Substitutions in a nanobody against OmpA from Myroides guanonis

The target is the outer membrane protein OmpA, or possibly one domain of it: MKQLQQVIATLFVLVTTMVSAQGPSVTLKGKVYDKESQEGIEQAEIRLYDNKGSVLTTVITNSIGEYQLELESEEKRFKVEAKAKDYNQAEVLIDKSKQGLVVDFGLYRQVLPIEKSHLPTIYFDFDSSFLTEKAKEELKQVVSFMNTNPTVKVRVNAHTDTRGSSDYNDWLSSRRAARVKKWLIENGGIEKERIEELYFGKTQLSNSCKDGILCSKEQHQENRRCDFEIVTR

The starting binder is a nanobody of 113 residues: QVQLQESGGGLVQPGGSLRLSCAASGTYSMSSNVGWYRQAPGKERELVASIARGYAIAYAESVEGRFTISRDNVKNTLYLQMNSLKPEDTAMYYCRDIYRSSWGQGTQVTVSS

Residues are numbered sequentially along each chain, with no antibody numbering scheme. All structures and outcomes here are computed predictions, untested by experiment.

The site is a group of target strands and their adjoining loops. The binder's CDR2 runs along one strand, with Y55, I57 and Y59 making backbone hydrogen bonds to target G106, D104 and V102. Between them, binder A56 and A58 face the hydrophobic target residues V92, I94, V103 and F105. The nanobody's framework meets target K29, D95, Q99 and G100, while CDR1 and CDR3 reach target L93 and the region around D167. Each mutant is compared with the parent, meaning the best design so far.

Against the starting parent, G54->S in CDR2 is predicted to leave a much poorer binder. G54 only grazes target K35. The serine's backbone hydrogen-bonds to that lysine, but the binder shifts, and framework A60 and S62 lose contacts with target Q99. Glycine permits backbone angles that other residues find costly, which may matter here.

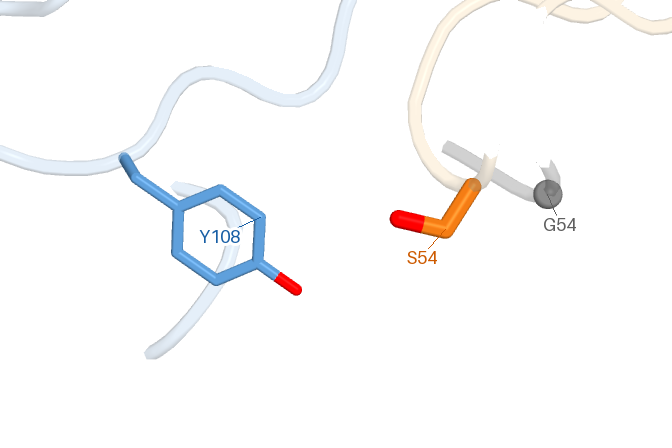
G54->S near target Y108, with the old binder laid onto the new pose, the old side chain gray, the new one orange and the target blue. In every panel, a dashed line is a polar contact in that particular model; the text follows the consensus of the predictions, so the two can differ.

When introduced into this binder, A58->Y severely impairs predicted binding. The alanine's methyl group rests against target I94 and V103, whereas the tyrosine mutant finds no reliable placement. A large aromatic ring probably cannot fit between the paired strands and the target's hydrophobic side chains.

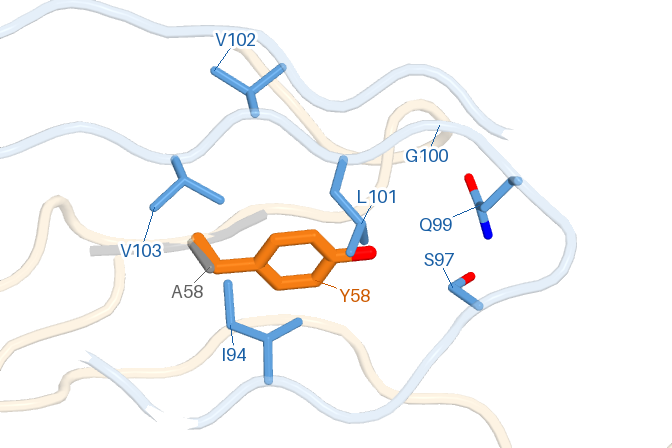
A58->Y laid onto the parent's pose, among target I94, L101, V102 and V103.

If the binder undergoes T27->K + A56->L, its complex is expected to form far less readily. In the parent, T27 of CDR1 just brushes target W171, and A56 sits against V92 and F105. The mutant has no dependable pose. Crowding at position 56 is plausible, but this pair alone cannot show which substitution is responsible.

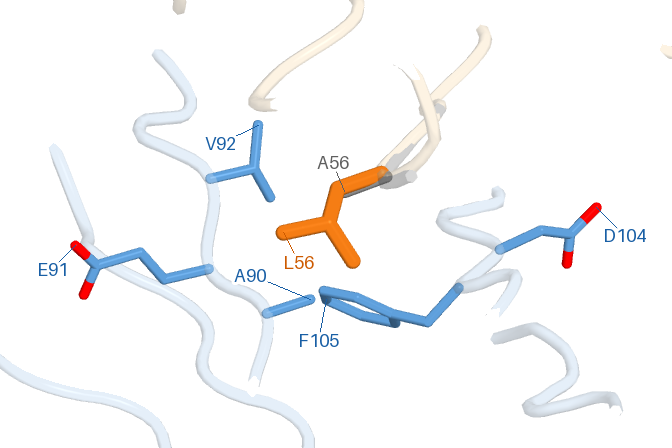
A56->L laid onto the parent's pose, beside target V92, D104 and F105.

G54->A + I57->F is predicted to give a much poorer binder than the parent. G54 lies at the edge of target K35, and I57 pairs its backbone with D104. With both enlarged, the binding geometry becomes uncertain. Either losing the glycine or adding the ring could disturb CDR2.

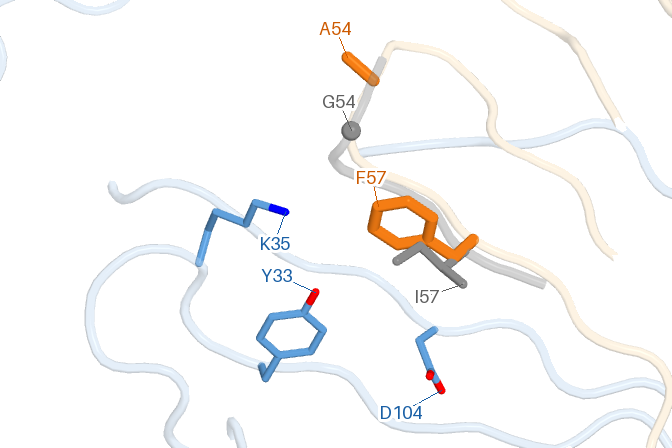
G54->A + I57->F with target Y33, K35 and D104.

Introducing I57->T improves modelled binding to the target. The backbone hydrogen bond to target D104 remains, while binder S29 and Y55 lose their contacts with target W171 and Y108, so the contacts do not explain the gain. Threonine keeps the beta branching that favors a strand, and its smaller, polar side chain may sit better near an aspartate. This mutant becomes the parent.

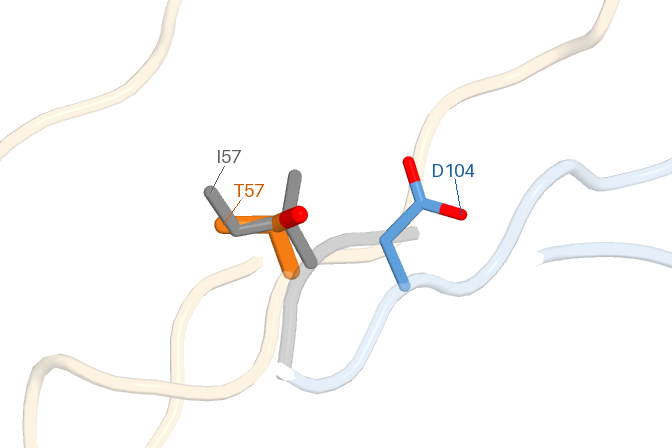
I57->T beside target D104.

With Y59->M, the complex is expected to form about as readily as before. Methionine makes the same backbone hydrogen bond to target V102 that tyrosine does, and binder G54 picks up one to K35. Position 59 seems to work through its main chain, with little need for the ring. The parent is kept.

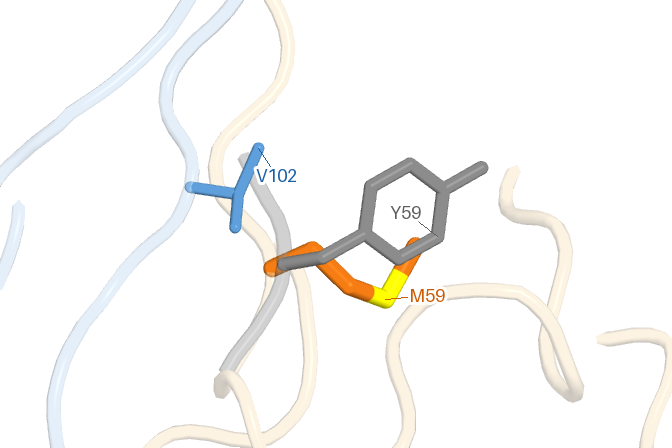
Y59->M beside target V102.

Against the parent, Y55->G is predicted to leave binding essentially unchanged. The tyrosine leans on target A90 and L198 and pairs its backbone with G106. Glycine holds no lasting contact, the binder shifts, and A56 leaves target V92. That so much can go at no clear cost suggests this end of the strand contributes little. Y55 stays in the parent.

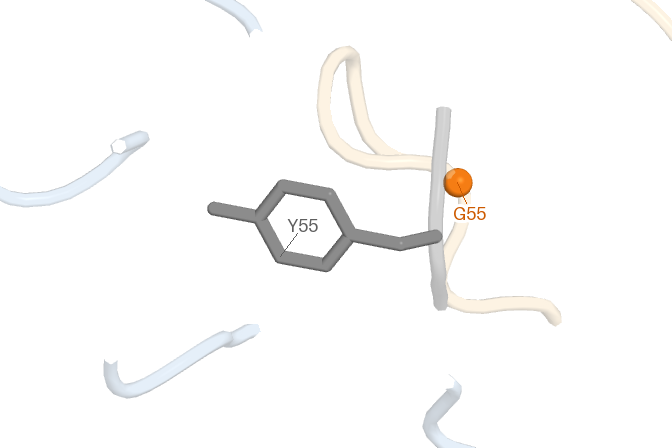
Y55->G with the old binder laid onto the new pose and no target residue near enough to draw.

Introduced alone, A56->L sharply impairs predicted binding. Alanine fits against target V92 and F105, but with leucine no convincing complex emerges. Although both are hydrophobic, the space apparently takes a methyl group and not a long, branched side chain. This substitution would be enough to account for the earlier result with T27->K, whose own effect remains unknown.

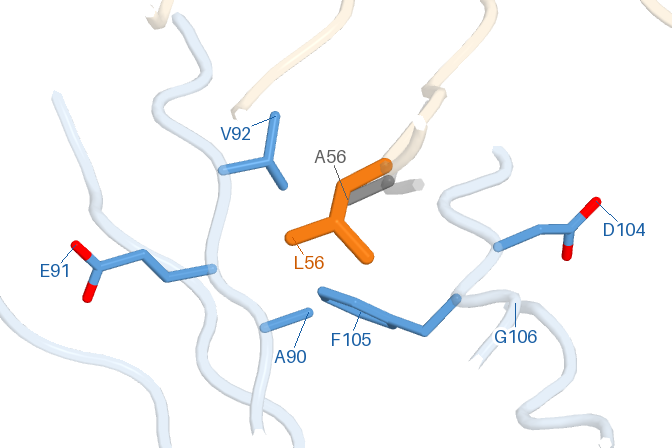
A56->L laid onto the parent's pose, near target V92, F105 and G106.

If the binder undergoes T57->Y, the complex is expected to form much less readily. Threonine pairs with target D104, while the tyrosine mutant has no settled position. A backbone contact evidently does not make the side chain irrelevant. Both aromatic residues tried here occur in poorly scoring mutants, consistent with a need for a compact, beta-branched residue, though phenylalanine was not tested alone.

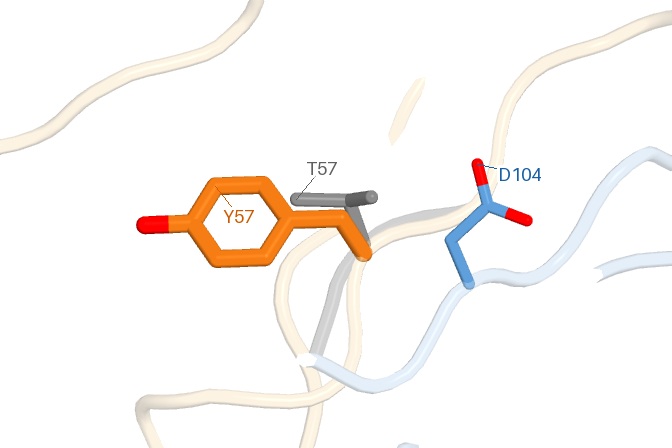
T57->Y laid onto the parent's pose, beside target D104.

Relative to the parent, A58->V is predicted to make a better binder. In this parent the alanine only skims target I94, V102 and V103, whereas valine nestles among V92, I94, L101 and V103. Elsewhere, binder E44 gains a salt bridge to target K98, and G54 a backbone hydrogen bond to K35. Valine likely fills a hollow that alanine leaves partly empty and tyrosine overfills. The new parent carries T57 and V58.

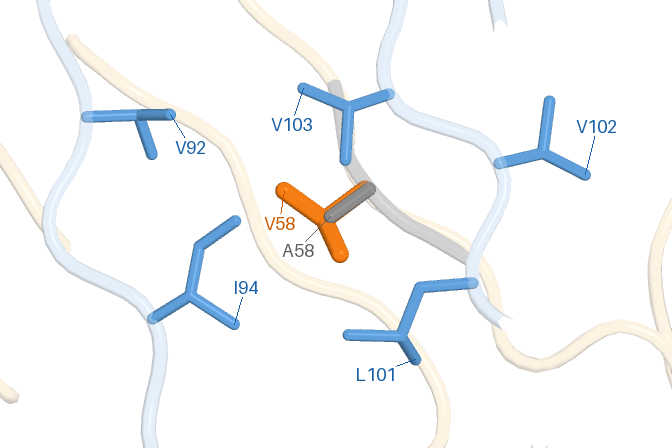
A58->V with the old binder laid onto the new pose, among target V92, I94, L101 and V103.

When introduced into CDR3, Y99->R impairs computed binding. Tyrosine rests on target L93. Arginine keeps that contact and adds salt bridges to D167 and D170, while binder S29 regains target W171 and G54 loses its bond to K35. The added contacts do not explain the decline. Exposed salt bridges often barely repay the cost of shedding water, and the ring may be the better partner for leucine.

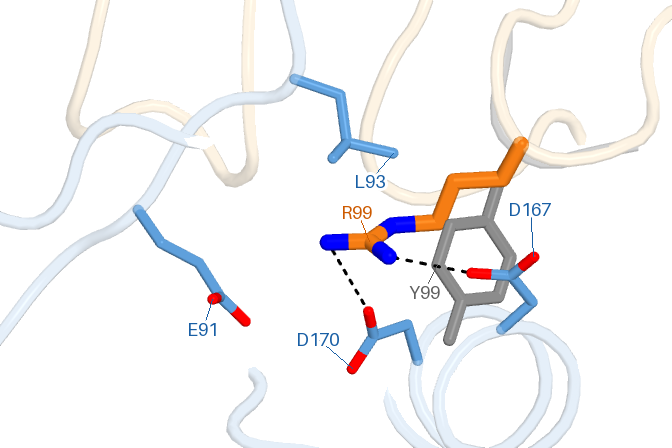
Y99->R with the old binder laid onto the new pose, near target L93, D167 and D170.

If this parent undergoes G54->S, its complex is expected to form far less readily. The glycine's backbone bond to target K35 gives way to faint contact with A90 and E91. The binder moves, Y55 loses target A90 and G106, and Y99 loses L93. Serine has now displaced the binder in two backgrounds, supporting a conformational role for glycine.

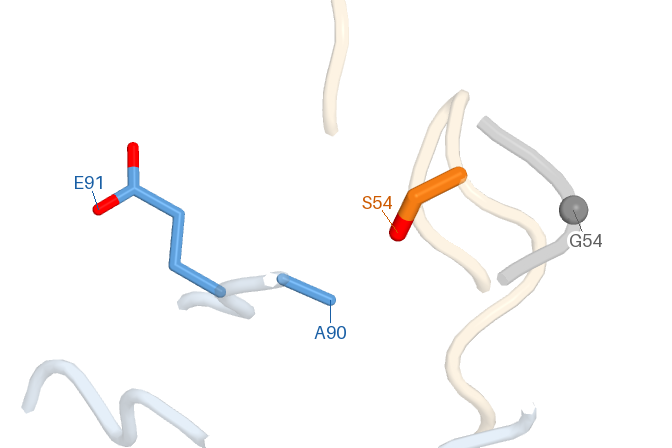
G54->S with the old binder laid onto the new pose, near target A90 and E91.

I98->F is predicted to leave the binder about as good as the parent. Both residues hydrogen-bond through their backbone to target R77. The ring also lies against R77 and L93, while binder G54 loses its bond to K35. There appears to be room for bulk here but no clear reward, and I98 is retained.

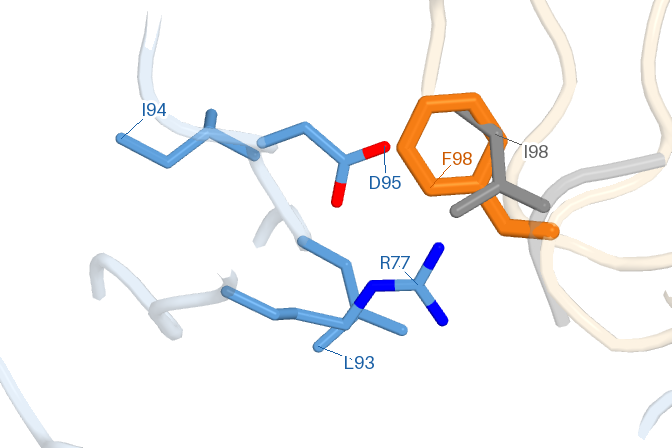
I98->F with the old binder laid onto the new pose, near target R77, L93 and D95.

Introducing G54->P + Y59->S greatly impairs modelled binding. Serine preserves the backbone pairing with target V102, but proline loses the glycine's bond to K35 and makes no stable contact. Its rigid ring makes it the likelier cause, given the other mutants at position 54, although the two effects are not separated.

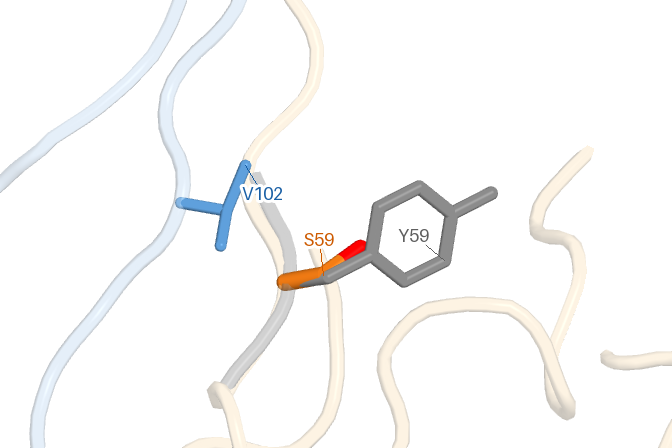
Y59->S with the old binder laid onto the new pose, beside target V102.

With S32->E + Y55->I, the complex is expected to form about as readily as the parent's. Neither serine nor glutamate at position 32 engages the target consistently. Isoleucine reproduces the tyrosine's contact with target A90 and its backbone bond to G106, although the pose shifts. Again the ring at position 55 looks dispensable, and the parent stands.

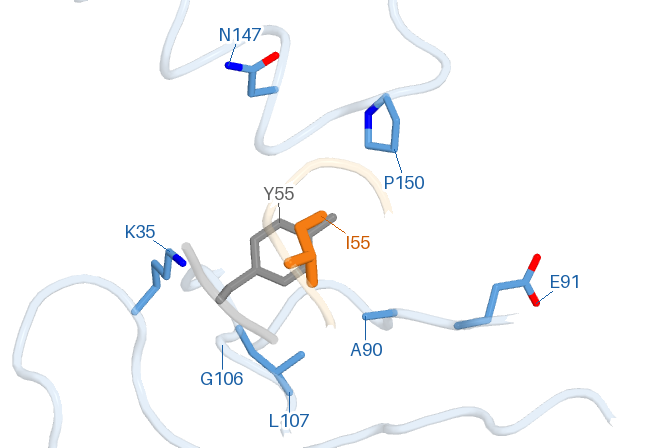
Y55->I near target K35, A90 and G106.

Against the parent, N33->Q + Y55->D is predicted to give a better binder. Glutamine keeps the asparagine's packing on target L93 and its hydrogen bond to that residue's backbone, and its extra length also reaches V92. Aspartate trades the tyrosine's contacts with A90 and G106 for a salt bridge to K35. Binder G54 loses its own bond to K35, and A56 loses V92. Wider packing, the charge pair or both may help, since neither substitution is tested alone. Both are carried forward.

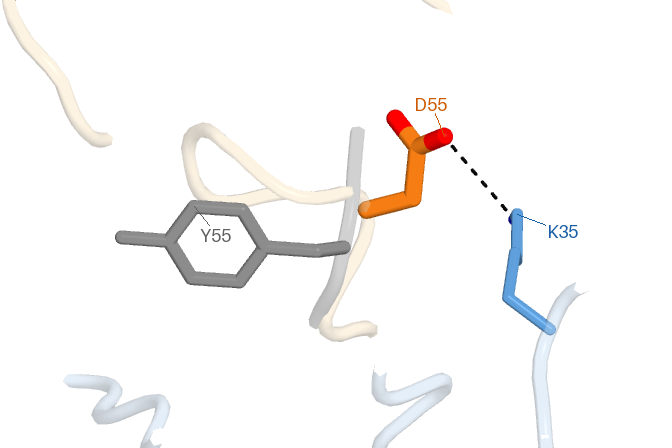
Y55->D with the old binder laid onto the new pose, beside target K35.

The best design carries N33->Q + Y55->D + I57->T + A58->V. It is predicted to bind far better than the starting nanobody, and its interface is modelled with confidence: QVQLQESGGGLVQPGGSLRLSCAASGTYSMSSQVGWYRQAPGKERELVASIARGDATVYAESVEGRFTISRDNVKNTLYLQMNSLKPEDTAMYYCRDIYRSSWGQGTQVTVSS

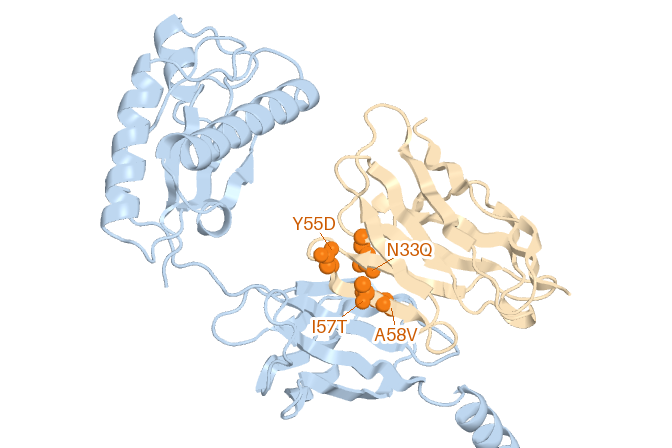
The final complex, with the target pale blue, the binder pale orange and the side chains that differ from the start as orange spheres.

For this target, the predictions favor a CDR2 strand whose positions 57 and 59 pair with target D104 and V102, with closely sized side chains along it. They prefer glycine at binder position 54, alanine at 56 against target F105, threonine at 57, and valine at 58 among target V92, I94, L101 and V103. Position 59 accepts tyrosine or methionine, and position 55 is tolerant, with aspartate facing target K35 favored together with glutamine at 33.

Around that strand, the modelled interface rests on binder Q33, I98 and Y99 covering target L93, and on polar contacts that no substitution tests: binder Y37 and R96 with target D95, E44 with K98, E46 and S62 with Q99, and E61 with K29. The predictions argue against replacing G54, against leucine at 56, against aromatic bulk at 57 or 58, and against trading Y99 for arginine to reach the target's aspartates.